Designing a nanobody against barrier-to-autointegration factor A

The surface this nanobody covers on barrier-to-autointegration factor A, a DNA-binding protein of animals, is a largely nonpolar patch of helices, bordered by loops and several charged side chains.

Target sequence: MSSTSQKHRDFVAEPMGEKSVQCLAGIGEALGHRLEEKGFDKAYVVLGQFLVLKKDEELFKEWLKDICSANAKQSRDCYGCLKEWCDAFL

Starting nanobody: QVQLQESGGGLVQPGGSLRLSCAASGFIEDTSFLYWVRQAPEKGLEWVSTIDDDGDTIYYKDSVKGRFTVSRDNAKNTLYLQMNSLKPEDAAQYYCAKIVFYFGSGKGRLVAFFYRGQGTQVTVSS

Here is the predicted structure of the unmutated complex.
């Protein structure tokens, strides 16, 4: 049995456009600020990293841990959110 | 059509230096990001550096900070990766990549195009 947050469902329901990085599932205020400090202020900028890593789950989660100290759950949620979004819109 | 071509790879001893080039041609630019990534044999693709869409802000993987420097020559439309103090773990096929984002007339629409070169081999041996 799987569950997804409302944040996840809201994000994947439409094109991401210029949404803040904090709209991604798993990315709350603390991680969002750390990402913004490194220039990752929009969800599409994080999508860029996801794409350059060829949408690979382990590579993306490792990057997210390195760049903003995401934990395992936060990394998994963000990956899943981006993956589902890409499947629907890319 | 965007084309990317990496060059400058070669064989170097530990502690040595190499400068890689990424020549770009045939592009239409809106919002884009440039990257250096690498892949060692039997390993996954590894992120090395991101060049922000402003062209001036550059982010590095922690293990290469202080040893690798990205620069660009806009007149030649060329991105460089200066690699100093090379270690055996830096040996890999190095790629530059470009992702171009377009935002459509409908708010929220996003299209992304991904371009990558063929890569250039860096070998570090004692």
């Amino acid at each position: 049995m799987s569950s997804t947050s409302q944040k996840h469902r809201d994000f994947v329901a439409e094109p991401m456009g210029e949404k803040s990085v904090q709209c991604l599932a798993g990315i709350g205020e603390a991680l969002g600020h750390r990402l913004e400090e490194k220039g990752f202020d929009k969800a599409y900028v994080v999508l860029g990293q996801f794409l350059v890593l060829k949408k690979d789950e382990e590579l993306f989660k490792e990057w997210l841990k390195d760049i903003c100290s995401a934990n395992a759950k936060q990394s998994r949620d963000c990956y899943g959110c981006l993956k589902e979004w890409c499947d629907a819109f890319l | 059509q965007v084309q990317l071509q990496e060059s400058g790879g070669g064989l170097v001893q530990p502690g040595g230096s190499l400068r890689l080039s990424c020549a770009a041609s045939g592009f239409i630019e809106d919002t884009s990001f440039l990257y250096w990534v690498r892949q060692a044999p039997e390993k996954g693709l590894e992120w090395v550096s991101t060049i922000d869409d402003d062209g001036d802000t550059i982010y590095y993987k922690d293990s290469v900070k202080g040893r690798f420097t990205v620069s660009r020559d806009n007149a030649k439309n060329t991105l460089y990766l200066q690699m100093n103090s090379l270690k055996p773990e830096d040996a890999a096929q190095y790629y530059c990549a470009k992702i171009v984002f377009y935002f459509g007339s409908g708010k929220g629409r996003l299209v992304a195009f991904f371009y990558r070169g063929q890569g250039t081999q860096v070998t570090v041996s004692s």

Numbering runs sequentially along each chain, without an antibody scheme. The binder's variable loops are CDR1, CDR2 and CDR3. Every structure and effect on binding here is a computer model's judgment of the interface, with nothing measured. Each variant is made from and compared with the parent, meaning the best design so far.

1. Problem: What follows from L34D in CDR1, with G108D and V111T in CDR3? Solution: The swaps are predicted to be harmless but bring no gain, so the parent stays. Binder Gly108 has a backbone hydrogen bond to target Gly17, whereas Asp108 only grazes target Pro15. The new Thr111 brushes target Leu90, and position 34 makes no lasting contact either way.

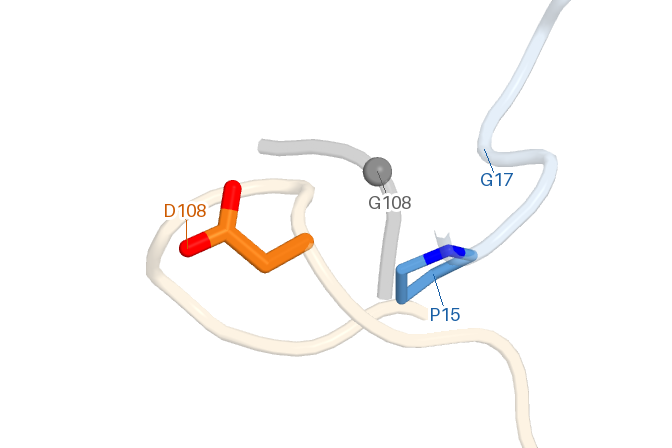
G108D beside target Pro15 and Gly17, with the old residue gray, the new one orange and the target's residues blue. Dashes in these pictures mark polar contacts in a single prediction; the text counts only contacts that most of the models share.

2. Problem: How does the binder fare with Y35S, D53L and G108V, one in each CDR? Solution: This set is predicted to be very harmful and is dropped. In the parent, Tyr35 rests against target Val52, Gly108 bonds to target Gly17, and Asp53 has no stable partner. The variant cannot be placed reliably, so lost aromatic packing is only one possible cause.

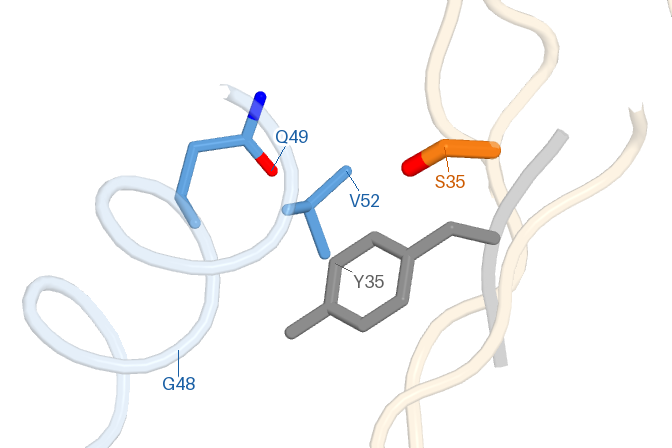
Y35S with target Gly48, Gln49 and Val52.

3. Problem: What does T57L in CDR2 do alone? Solution: It is predicted to be harmless, with no advantage, and is not kept. Unlike threonine, the leucine leans on target Lys38, and binder Thr31 gains contact with target Tyr44. Added contacts need not mean a better design.

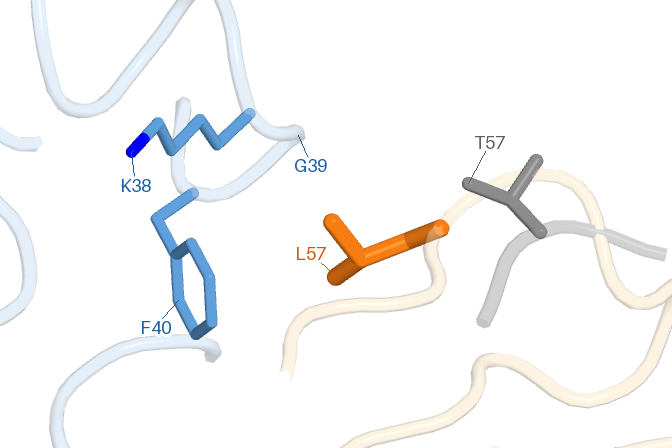
T57L near target Lys38, Gly39 and Phe40.

4. Problem: What happens when Y59W in CDR2 joins F103V and L110S in CDR3? Solution: The parent stays, as these are predicted to be very harmful. Binder Tyr59 hydrogen-bonds to the backbone of target Lys38, Phe103 covers target Gly17, Glu18 and Tyr44, and Leu110 meets target Met16 and Trp85. Shrinking the CDR3 side chains may remove useful packing, but the variant yields no dependable structure to check.

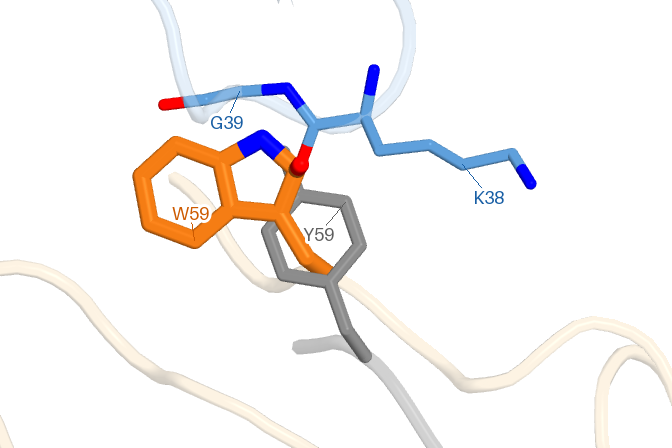
Y59W next to target Lys38 and Gly39.

5. Problem: Do I28T in CDR1 and K107R in CDR3 change anything? Solution: The pair is predicted to be harmless, leaving the design about level, and is not adopted. Neither position engages the target consistently before or after, which fits the result.

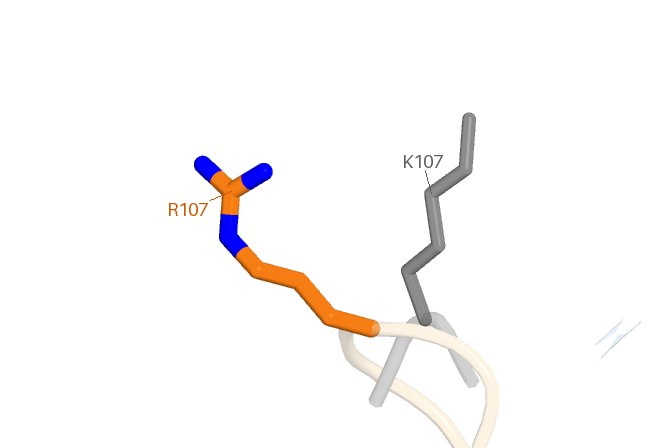
K107R, with no target residue close enough to draw.

6. Problem: How does D52Y in CDR2 turn out? Solution: The swap is predicted to be harmful and is discarded. Binder Asp52 only skims target Gly39, and with tyrosine the binder's placement becomes uncertain. There may be too little room for a ring.

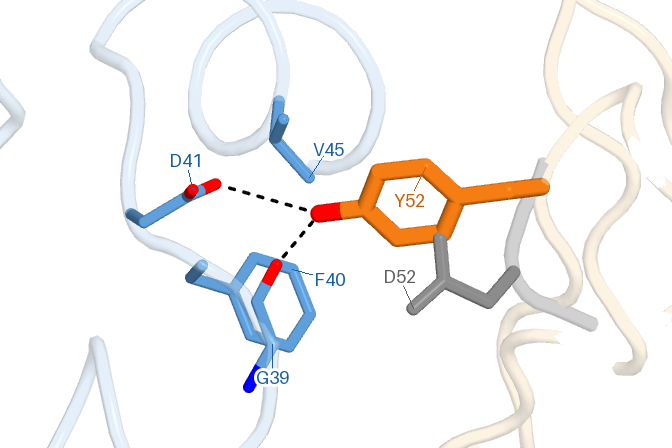
D52Y among target Gly39, Phe40, Asp41 and Val45.

7. Problem: What comes of T57R in CDR2 with I99V and F114L in CDR3? Solution: Together they are predicted to be helpful, and this variant becomes the parent. Binder Ile99 reaches target Gly48, Leu51 and Val52, while the shorter valine keeps just Gly48. Leu114 preserves the contact with target Val52, and Arg57 finds no regular partner. Elsewhere, binder Asp62 gains a salt bridge to target Lys38, and Thr50 loses its hydrogen bond to target Gln49. These mixed changes do not clearly explain the gain.

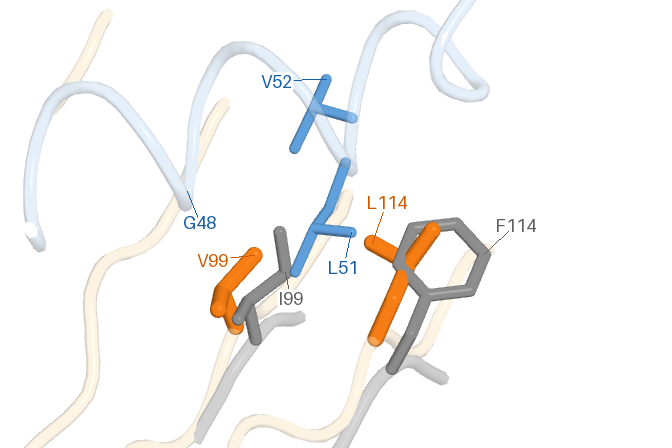
I99V and F114L with target Gly48, Leu51 and Val52.

8. Problem: Where do F33I in CDR1 and G108T and A112P in CDR3 lead? Solution: They are predicted to be very helpful, and all carry forward. Binder Pro112 sits against target Leu51 and Leu90, which alanine hardly reaches. Ile33 keeps target Val45 but gives up Tyr44, and Thr108 trades the bond to target Gly17 for a light touch on Pro15. Binder Tyr35 gains hydrogen bonds to the backbone of target Val45 and Gln49, while Val37 meets target Val52. Proline may fill nonpolar space and stiffen the loop, though its share is not isolated.

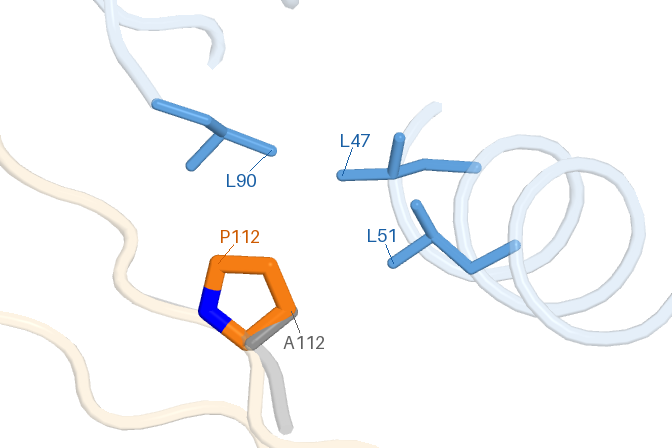
A112P beside target Leu47, Leu51 and Leu90.

9. Problem: What is the effect of T31I in CDR1? Solution: It is predicted to be very harmful, so threonine stays. Binder Thr31 lies against target Tyr44, and the variant has no trustworthy binding arrangement. The bulkier, nonpolar isoleucine may fit poorly in this particular parent.

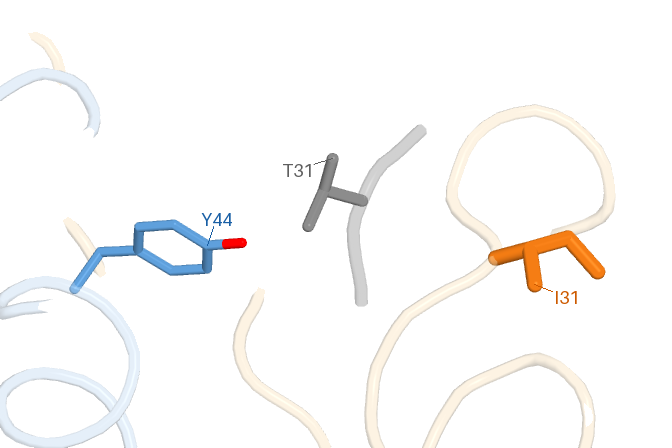
T31I by target Tyr44, with the variant laid onto the parent's pose.

10. Problem: How does this parent respond to R57L in CDR2? Solution: The swap is predicted to be very harmful and is set aside. Binder Arg57 has no persistent target contact, yet replacing it leaves the complex poorly defined. The contacts offer no explanation.

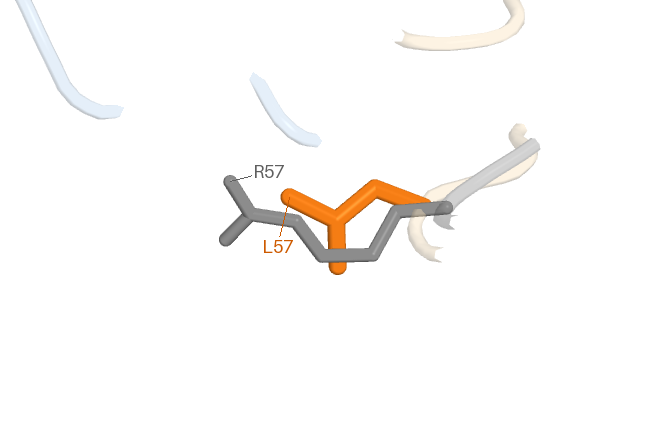
R57L laid onto the parent's pose, with no target residue near enough to show.

11. Problem: What if T31I and R57L come together with G106D in CDR3? Solution: This combination is also predicted to be very harmful, and the parent stands. Of the residues replaced, only Thr31 holds a target contact, with Tyr44. No reliable complex emerges, and since the first two swaps each hurt alone, little can be learned about Asp106.

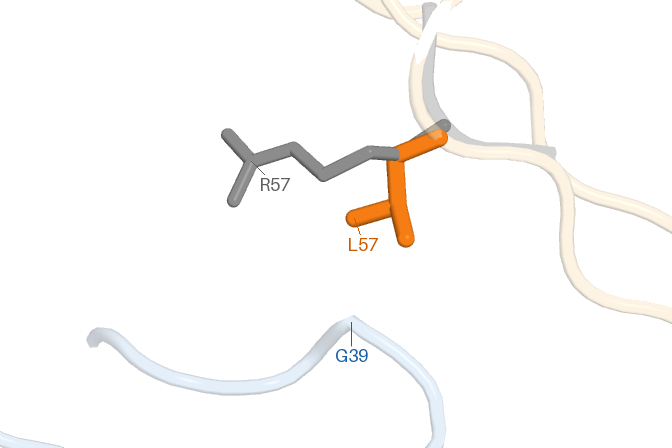
R57L near target Gly39, overlaid on the parent's pose.

12. Problem: What do L34D in CDR1 and K107R in CDR3 do as a pair? Solution: They are predicted to be helpful, giving a new parent. Where binder Lys107 only brushes target Gly17 and Glu18, Arg107 lies along Glu18 and forms a salt bridge. Position 34 still has no firm contact. Binder Thr50 regains its bond to target Gln49 and Arg57 bonds to the backbone of target Gly39, while the Tyr35 and Val37 contacts gained in variant 8 disappear. The charge pair is a plausible contributor, but both swaps appeared in neutral variants earlier, so any benefit seems to depend on context.

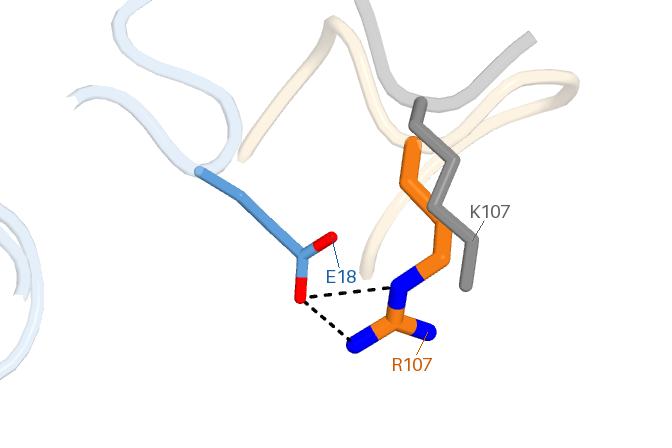
K107R with target Glu18.

13. Problem: How do T31I in CDR1 and R109Y and P112A in CDR3 compare with the parent? Solution: The trio is predicted to be harmful and is not retained. Packing fades to glancing contact at each site: binder position 31 with target Tyr44, 109 with Pro15, and 112 with Leu51 and Leu90. Binder Arg57 also loses its bond to target Gly39. New contacts from Val99 to target Gly48 and Leu51 apparently cannot compensate.

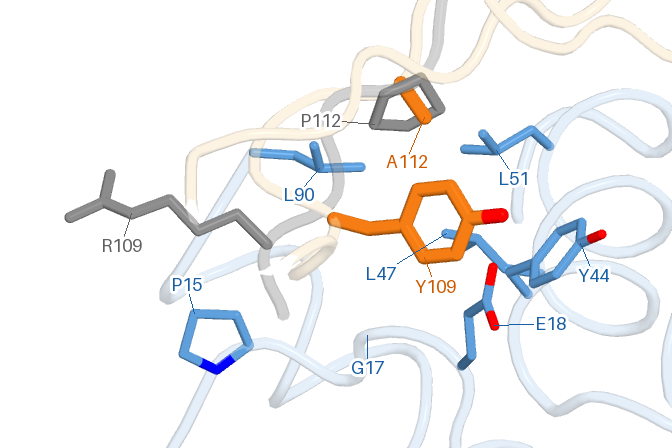
P112A and R109Y with target residues including Pro15, Leu51 and Leu90.

14. Problem: What does R57L do in the current parent? Solution: Here it is predicted to be helpful, and the variant takes over as parent. Binder Arg57 has a hydrogen bond to the backbone of target Gly39 and a salt bridge to Asp41. Leucine gives up both and settles against target Gly39 and Phe40. Nonpolar packing may suit this spot, but variants 3 and 10 suggest that it pays only when the rest of the binder positions the leucine suitably.

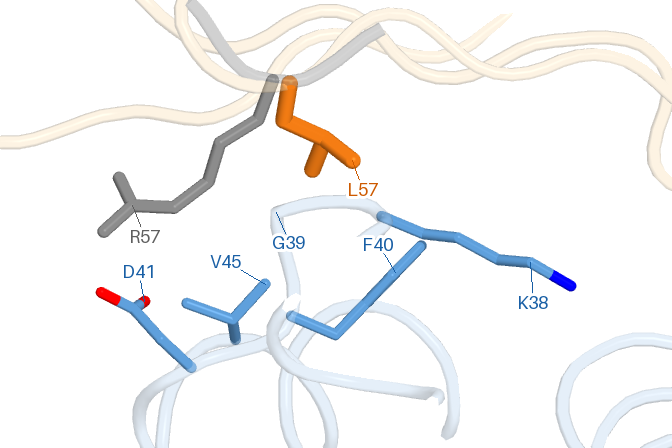
R57L among target residues including Gly39, Phe40 and Asp41.

15. Problem: What results from Y35T, Y59F and F103W, spread across the three CDRs? Solution: They are predicted to be very harmful, leaving the parent in place. Binder Tyr35 hydrogen-bonds to the backbone of target Gly48 and lies over Gln49 and Val52. Tyr59 bonds to target Lys38 and contacts Ile67, while Phe103 covers target Gly17, Glu18 and Tyr44. The swaps remove a ring, delete a hydroxyl and enlarge a ring, respectively. Any could matter, as the variant's position is unresolved.

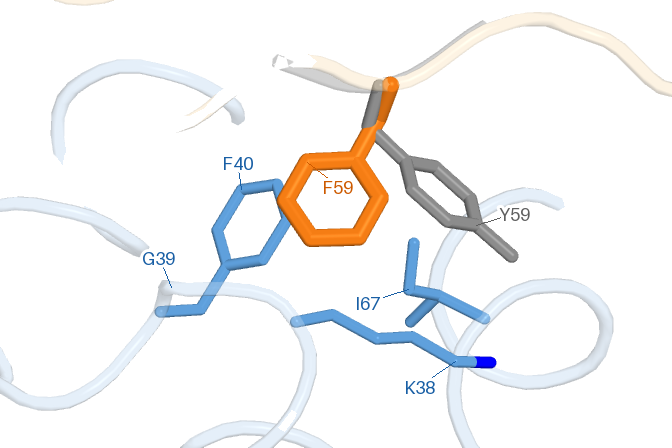
Y59F laid onto the parent's pose, with target Lys38, Gly39, Phe40 and Ile67.

16. Problem: How does T31I in CDR1 fare alongside G106D and R109D in CDR3? Solution: The set is predicted to be harmless but no improvement, so the parent remains. Binder Ile31 rests on target Tyr44 as threonine does, suggesting that its earlier cost depends on context. Asp106 has no stable contact, and Asp109 loosens arginine's hold on target Pro15. Possibly offsetting this, binder Val99 meets target Gly48 and Thr108 gains a backbone hydrogen bond to target Gly17.

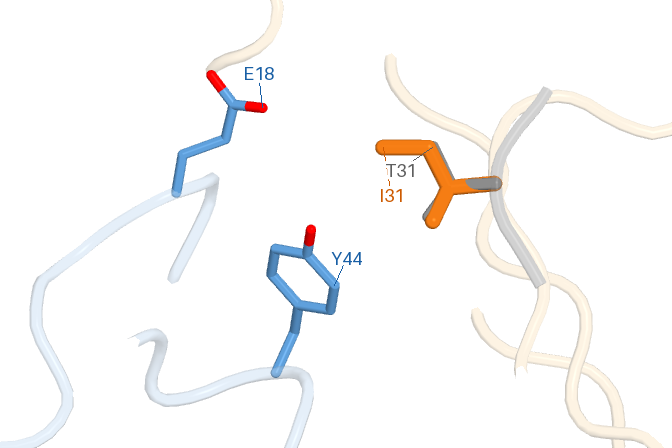
T31I beside target Glu18 and Tyr44.

The best design overall is variant 14, predicted to be far better than the start. It carries F33I, L34D, T57L, I99V, K107R, G108T, A112P and F114L, and its interface is modelled with confidence.

Final nanobody: QVQLQESGGGLVQPGGSLRLSCAASGFIEDTSIDYWVRQAPEKGLEWVSTIDDDGDLIYYKDSVKGRFTVSRDNAKNTLYLQMNSLKPEDAAQYYCAKVVFYFGSGRTRLVPFLYRGQGTQVTVSS

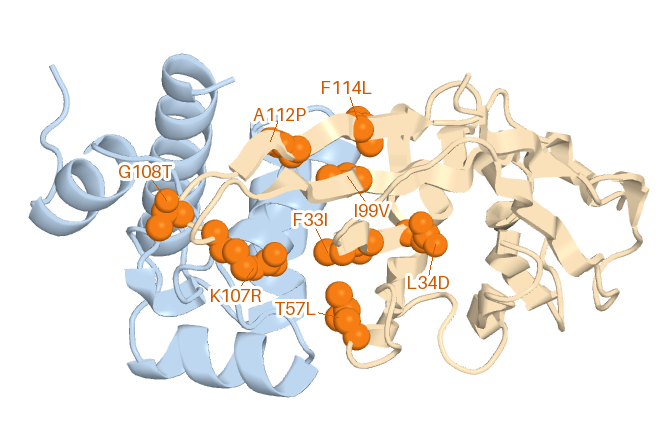
The whole final complex, with the target pale blue, the binder pale orange and side chains that differ from the start as orange spheres.

For this target, the predictions favor nonpolar cover over the helical patch: binder Ile33 on target Val45, Pro112 on Leu51 and nearby Leu90, and Leu114 on Val52. The binder's framework extends this cover, with Leu45 on target Leu53 and Leu59, and Trp47 on Trp63. Target Tyr44 is surrounded by the binder's small Thr31 and hydrophobic Phe101, Phe103 and Leu110.

The favored design also keeps tyrosines at 35 and 59, which both pack and hydrogen-bond, and Thr50 as a polar partner for target Gln49. At the edges it places arginine at 107 against target Glu18 and leucine at 57 against target Gly39 and Phe40, though both preferences depend on the parent.

The predictions argue against tyrosine at binder position 52, and for caution with isoleucine at 31. Replacing binder Tyr35, Tyr59, Phe103, Leu110 or Pro112 also looks risky, although that evidence comes only from combined swaps. Because one swap can be harmless, harmful or helpful in different parents, it is worth reassessing when the rest of the binder changes.